Biochemist: The target is a lipoprotein SmpA/OmlA domain-containing protein from Sphingomonas: MRRLLITLPLFVAACTAPRPVVETPKPAEQVPAQRGDLIGLSTEEIGVRFGRPDLTVAEGPGTKVQYRSRSCVLDLYLYVAPSGQGAPRVTHVDARTPAGDVTDIAGCEAAIDAR

The starting design is a 76-residue minibinder: SMNLVRRKMRRLIAFFKAGNSASPEVLRFLERELLKMAAYIDPKALAKLIDYLRNAGLSAKEVGEALEEFYKKHVA

Predicted structure:
């Protein structure tokens, strides 16, 4: 039974350059962490940026903070880091018109800034 | 526009006077928000405000008071 494995692993290693084990980042598998200037902000930093929220509510394990303008509604979703340490931070941002249609986040930020 | 700067400054004043956080992290973020308004505010006055906020060890309420005095003198 000593033929089992001592030499074969080295033999296999020589062919390993492309183990598409996890194939190249599929867009869905690597849904990118959302980017933006609000990502990573605490509740207090959001308050410095926009003032008091119009709504703050628990949503499952996280918190939703909402800001409204005449043209859009901005939703910010905050979660504590996986370590369980530190303040909740913005991980996702959503911007919609009052009718509920998706709209530009940067444009909505500007509208909230201007109110 | 200058009206937007006035509204933003009034919101900042209210936020800090309510006793919200004035941690170093929050104050660094405040500095960035203030610098976005630099085109509308005397740059020397703004630099002095930022230095004061950075170095004076202020409570949140004292930050709000400092912003209010700055507003009355340079923004209003």
């Amino acid at each position: 039974m000593r033929r089992l494995l001592i030499t074969l692993p080295l033999f296999v290693a020589a062919c390993t350059a492309p183990r598409p084990v996890v194939e190249t980042p599929k867009p869905a598998e690597q849904v990118p962490a959302q980017r933006g200037d609000l990502i990573g902000l605490s509740t207090e930093e959001i308050g410095v940026r926009f003032g008091r929220p119009d709504l703050t509510v628990a949503e499952g394990p996280g918190t939703k903070v909402q800001y409204r303008s005449r043209s859009c509604v901005l939703d910010l979703y905050l979660y504590v880091a996986p370590s369980g340490q530190g303040a909740p931070r913005v991980t996702h941002v959503d911007a919609r018109t009052p009718a509920g249609d998706v709209t530009d986040i940067a444009g909505c930020e500007a509208a909230i800034d201007a109110r | 526009s200058m009206n937007l700067v006035r509204r933003k400054m009034r919101r900042l004043i209210a936020f800090f006077k309510a006793g919200n956080s004035a941690s170093p992290e929050v104050l660094r973020f405040l500095e960035r928000e203030l610098l976005k308004m630099a085109a509308y505010i005397d740059p020397k006055a703004l630099a002095k405000l930022i230095d004061y906020l950075r170095n004076a060890g202020l409570s949140a309420k004292e930050v709000g008071e400092a912003l209010e005095e700055f507003y009355k003198k340079h923004v209003a």

How does it sit?

Structural biologist: Its first two helices lie against the target helix carrying Glu44, Glu45, Val48 and Arg49. Binder Leu12, Phe15, Phe16, Phe29 and Leu30 gather around Val48, while binder Arg7 and Arg11 hydrogen-bond to the backbone of the target's last residues, Asp113 to Arg115. Every structure and binding outcome here is computed, with nothing measured.

Biochemist: The first candidate changes Phe29 to Val, where the ring in helix 2 covers target Leu41, Glu45, Val48 and Arg49. Could that give a tighter hold?

Structural biologist: Yes, the predicted hold is tighter, making this the best design so far. Valine keeps only Glu45 and Val48. Fewer contacts hardly explain a gain, though a smaller side chain may let the helices settle more comfortably.

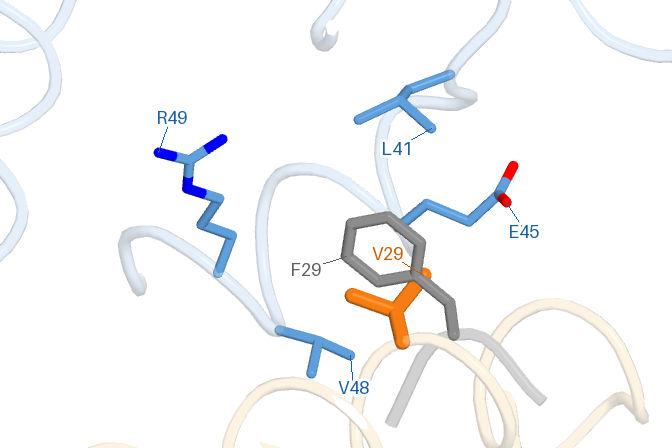
Phe29 to Val beside target Leu41, Glu45, Val48 and Arg49, with the old side chain gray, the new one orange and target residues blue. Throughout, dashed lines are the polar contacts of just the one model drawn; the discussion ignores those that don't recur across predictions.

Biochemist: Binder Arg10, in helix 1, has no lasting contact with the target. What is Arg10 to Lys likely to do to binding?

Structural biologist: Likely nothing, and Arg10 stays. Lysine keeps the positive charge and doesn't engage the target either.

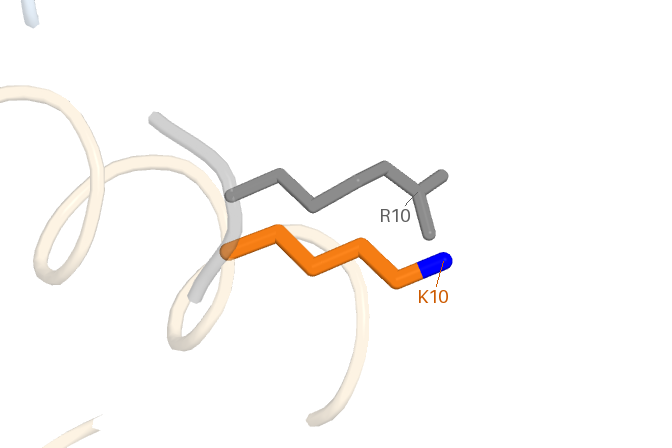
Arg10 to Lys, with no target residue near enough to draw.

Biochemist: Binder Lys8 hydrogen-bonds to target Arg49's backbone and forms a salt bridge with Asp113. Binder Glu33 rests against Arg49, near Asp113's like charge. How would you classify Lys8 to Arg with Glu33 to Tyr?

Structural biologist: Strongly affinity-reducing in the prediction, which finds no reliable binding pose. Two larger side chains might crowd Arg49, but I can't assign the blame to either.

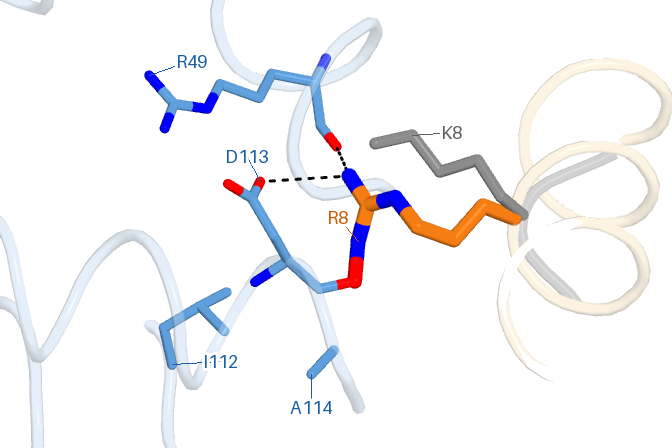
Lys8 to Arg, with target Arg49, Ile112, Asp113 and Ala114.

Biochemist: Binder Phe16 leans on target Val48. Is the Phe16 to Val variant predicted to bind more strongly?

Structural biologist: No, it appears to bind more weakly. Valine seems too short to reach Val48, and binder Ser21 loses touch with target Glu44. New contacts from binder Phe15 and Leu30 apparently don't compensate.

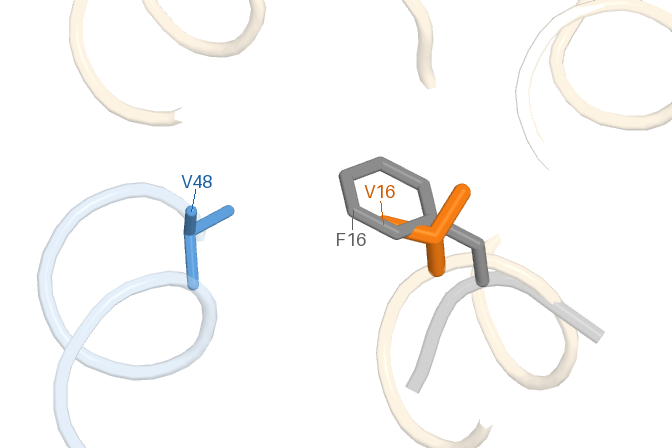
Phe16 to Val beside target Val48.

Biochemist: Binder Val26, in helix 2, sits against target Glu44. Could Val26 to Tyr tighten the hold?

Structural biologist: No, the modelled hold is far looser, and the binder can't be placed with confidence. My inference is that this spot lacks room for a large aromatic ring.

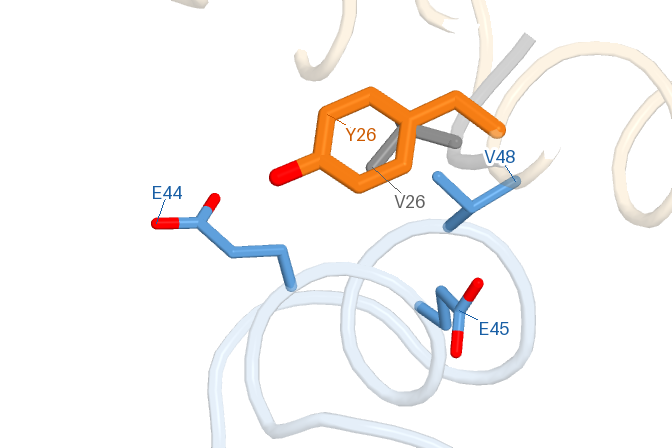
Val26 to Tyr, with target Glu44, Glu45 and Val48.

Biochemist: Back to binder Glu33, lying along target Arg49 and close to Asp113. What should Glu33 to Ala do on its own?

Structural biologist: Likely diminish binding a great deal. Alanine makes no steady contact. Losing the side chain that meets Arg49 seems to cost much more than is gained by removing a negative charge near Asp113.

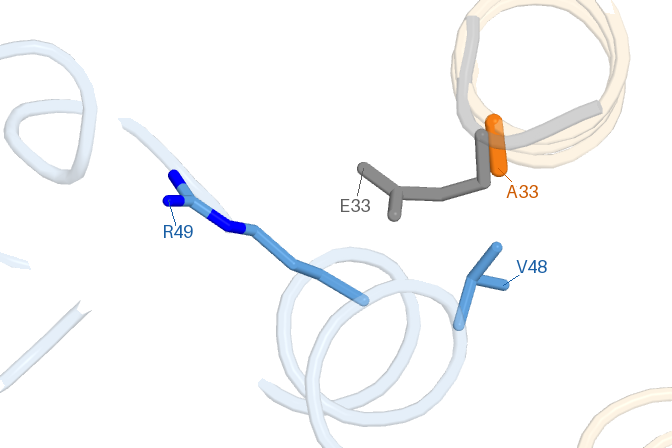
Glu33 to Ala, with target Val48 and Arg49.

Biochemist: Binder Arg7 hydrogen-bonds to the backbone of target Arg115. Is Arg7 to Gln affinity-enhancing, affinity-reducing or neutral?

Structural biologist: Affinity-reducing, as modelled. Glutamine only grazes target Ala114 and Arg115, and the hydrogen bond is gone. Arginine's length and hydrogen-bond donors probably suit the backbone oxygens at the end of the target chain.

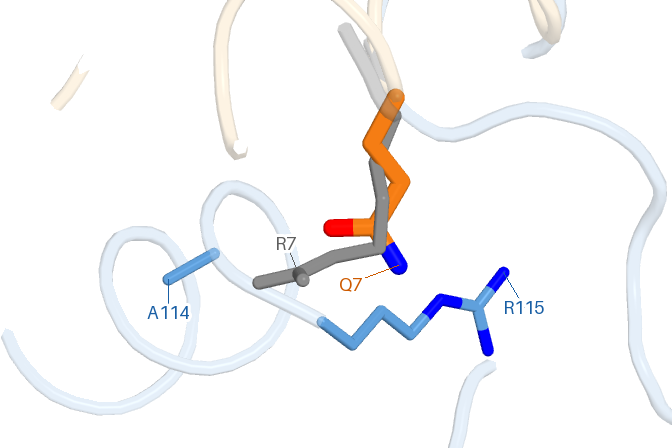
Arg7 to Gln, with target Ala114 and Arg115.

Biochemist: Binder Lys36 sits near target Arg49, positive against positive. Is Lys36 to Gln predicted to bind more strongly?

Structural biologist: No, it appears weaker. Glutamine removes that pairing and makes no lasting contact of its own. The contacts don't explain the loss, so a nearby like charge isn't automatically worth removing.

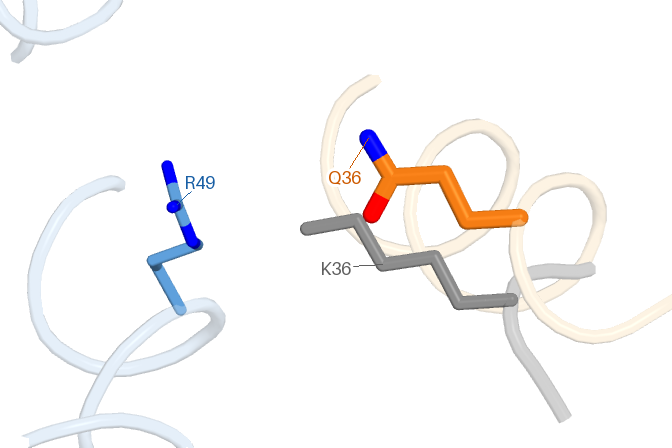
Lys36 to Gln beside target Arg49.

Biochemist: Next, Lys8 to Trp with Leu12 to Val. The lysine bonds to target Arg49's backbone and Asp113, and the leucine touches Val48. Could the pair give a tighter hold?

Structural biologist: No, a looser one is predicted. Tryptophan hydrogen-bonds to Val48's backbone and lies against Arg49, while valine still reaches Val48. The lost salt bridge to Asp113 may matter, but neither mutation is isolated.

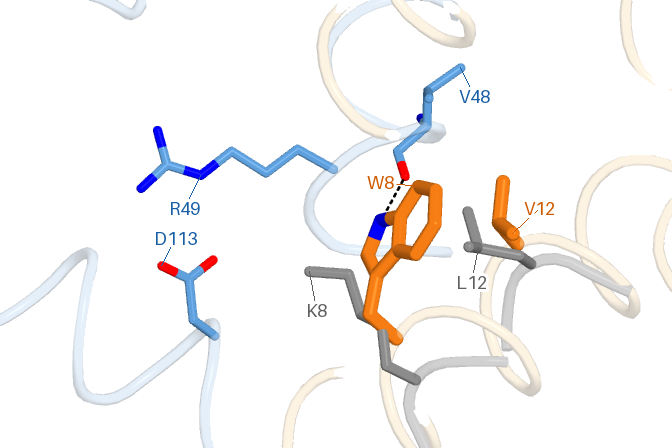
Lys8 to Trp and Leu12 to Val, with target Val48, Arg49 and Asp113.

Biochemist: Binder Leu12 touches target Val48, and binder Glu25 just brushes Glu45. What are Leu12 to Arg and Glu25 to Met together likely to do?

Structural biologist: Likely diminish binding sharply. Arginine hydrogen-bonds to Val48's backbone, methionine settles against Glu45, and several contacts appear elsewhere, none of which accounts for the drop. Putting a charge in the hydrophobic cluster around Val48 could be costly, though methionine may share the blame.

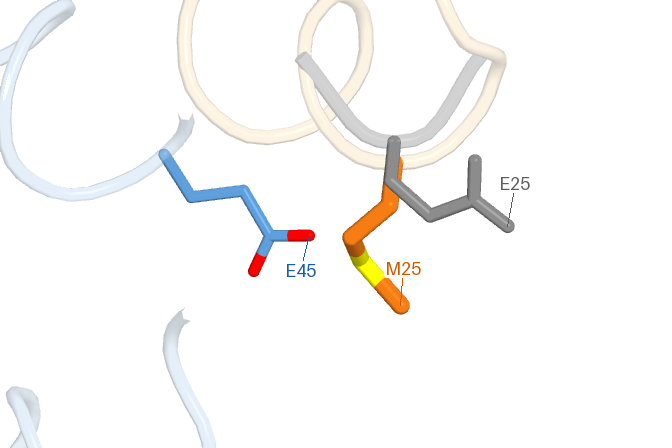
Glu25 to Met beside target Glu45.

Biochemist: Now Arg7 to Ala, at the hydrogen bond to target Arg115's backbone, with Glu25 to Asp, at the light contact with Glu45. How does that classify?

Structural biologist: As predicted to reduce affinity. Alanine loses hold of the target's tail, and binder Val26 leaves target Glu44. Aspartate forms a salt bridge with target Arg89 but sits near Glu45's like charge. The result fits the earlier loss from replacing Arg7, although aspartate could contribute.

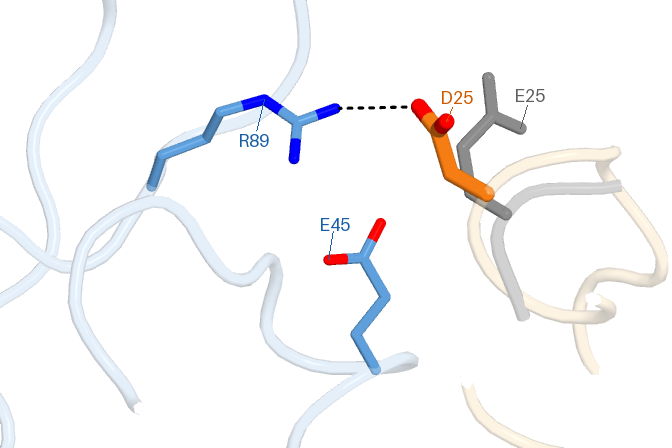
Glu25 to Asp, with target Glu45 and Arg89.

Biochemist: Take Leu12 to Ile, at the contact with target Val48, plus Ala47 to Lys, in binder helix 3 with no steady target contact. Is this candidate predicted to bind more strongly?

Structural biologist: Yes, it appears to, and both mutations join Val29 in the best design so far. Isoleucine only skims Val48, and lysine stays clear of the target. The contacts offer no explanation, and I can't credit either mutation separately.

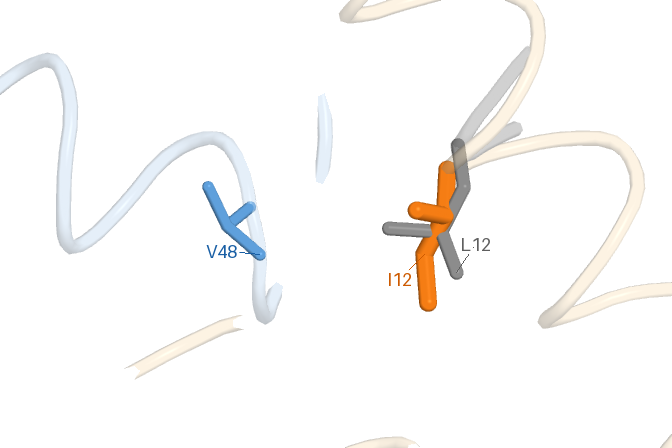
Leu12 to Ile beside target Val48.

Biochemist: Binder Phe15, in helix 1, lies over target Glu44, Gly47 and Val48. Could Phe15 to Trp tighten the hold?

Structural biologist: Yes, the computed hold is tighter, so Trp15 enters the best design so far. It keeps those contacts and extends to Gly51 and Arg52 in the target's adjoining loop, while binder Leu30 returns to Val48. Glycines have no side chain, so they probably leave a shallow surface that a broad, flat ring can cover.

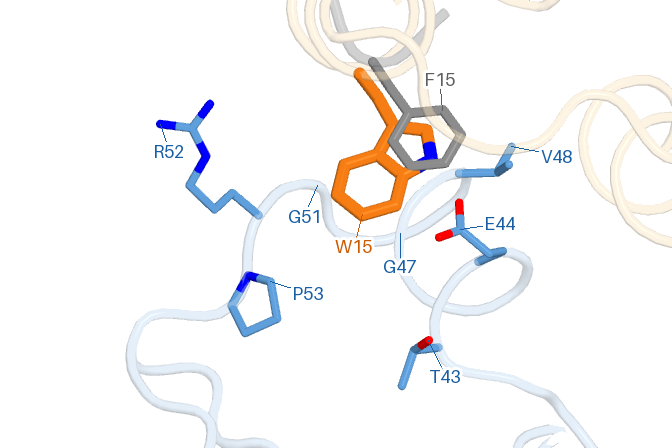
Phe15 to Trp, with target Thr43, Glu44, Gly47, Val48, Gly51, Arg52 and Pro53.

Biochemist: Binder Val26 meets target Glu44, and binder Glu33 meets Arg49 near Asp113. What is Val26 to Ser with Glu33 to Gln likely to do to binding?

Structural biologist: Likely little, so neither is kept. Serine lightly touches target Glu44, Glu45 and Val48, and glutamine preserves the Arg49 contact. Given the alanine result, size and shape may matter more than charge at position 33, although these two mutations could offset each other.

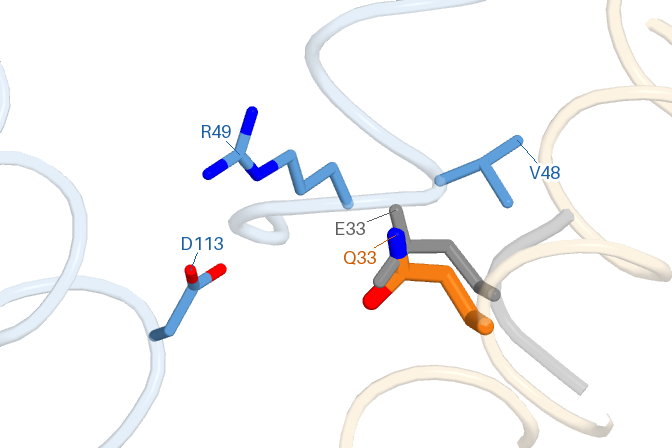
Glu33 to Gln, with target Val48, Arg49 and Asp113.

Biochemist: Binder Ile12 makes only glancing contact with target Val48. Where would you class Ile12 to Phe?

Structural biologist: Neutral in the prediction, and Ile12 stays. Phenylalanine meets Val48 more fully, and binder Glu25 and Val26 gain contacts. But binder Arg7 loses its bond to target Arg115, and Trp15 lets go of target Glu44 and Arg52, so the gains and losses may cancel.

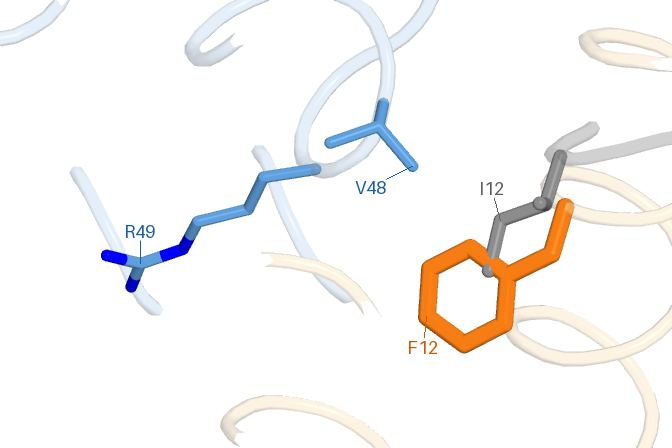
Ile12 to Phe, with target Val48 and Arg49.

Biochemist: Binder Glu25 hardly touches target Glu45. Is Glu25 to Tyr predicted to bind more strongly?

Structural biologist: No, it appears to bind more weakly. Tyrosine makes the same faint contact, which leaves the loss unexplained. Every candidate replacing Glu25 fares worse, though only this one changes it alone.

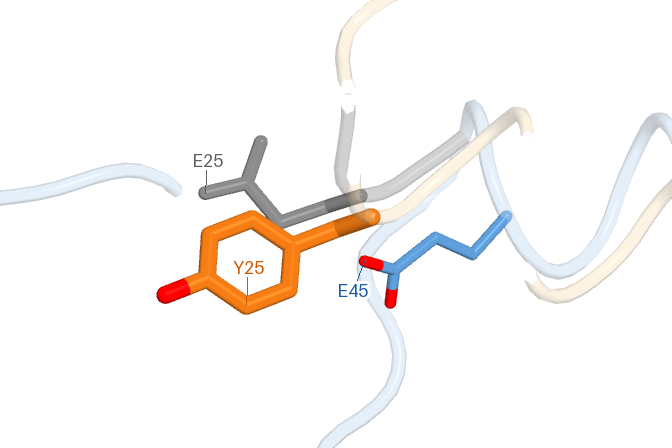
Glu25 to Tyr beside target Glu45.

Biochemist: Which design comes out best overall?

Structural biologist: The one combining Phe29 to Val, Leu12 to Ile, Ala47 to Lys and Phe15 to Trp. It is predicted to bind far better than the start, with a confidently modelled interface. Its sequence is: SMNLVRRKMRRIIAWFKAGNSASPEVLRVLERELLKMAAYIDPKALKKLIDYLRNAGLSAKEVGEALEEFYKKHVA

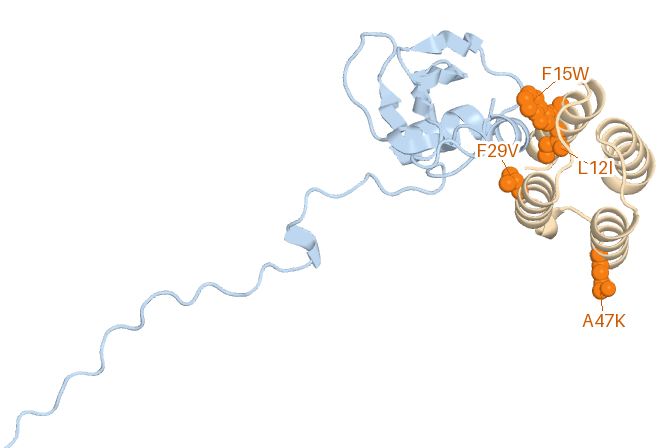
The final complex, with the target pale blue, the binder pale orange and side chains that differ from the start as orange spheres.

Biochemist: So what does this target want from a binder?

Structural biologist: The predictions favor a hydrophobic cluster around target Val48, with each side chain sized to its place. On the binder, that means tryptophan at 15 reaching over the target's glycines, phenylalanine at 16, valine at 29 and leucine at 30. Position 12 takes isoleucine or phenylalanine, and position 26, beside target Glu44, suits something small.

Around that cluster, they favor a side chain like glutamate or glutamine at 33 against target Arg49, and arginine at 7 bonding to the backbone of the target's tail. Binder Arg11 also bonds to the backbone, at target Arg49 and Asp113, though no candidate varies it.

The predictions argue against a large ring at 26, against shortening 7, 16 or 33 and, less certainly, against a charge at 12 or replacing Lys8. They also favor keeping binder Glu25 and Lys36, even though both lie near like charges on the target.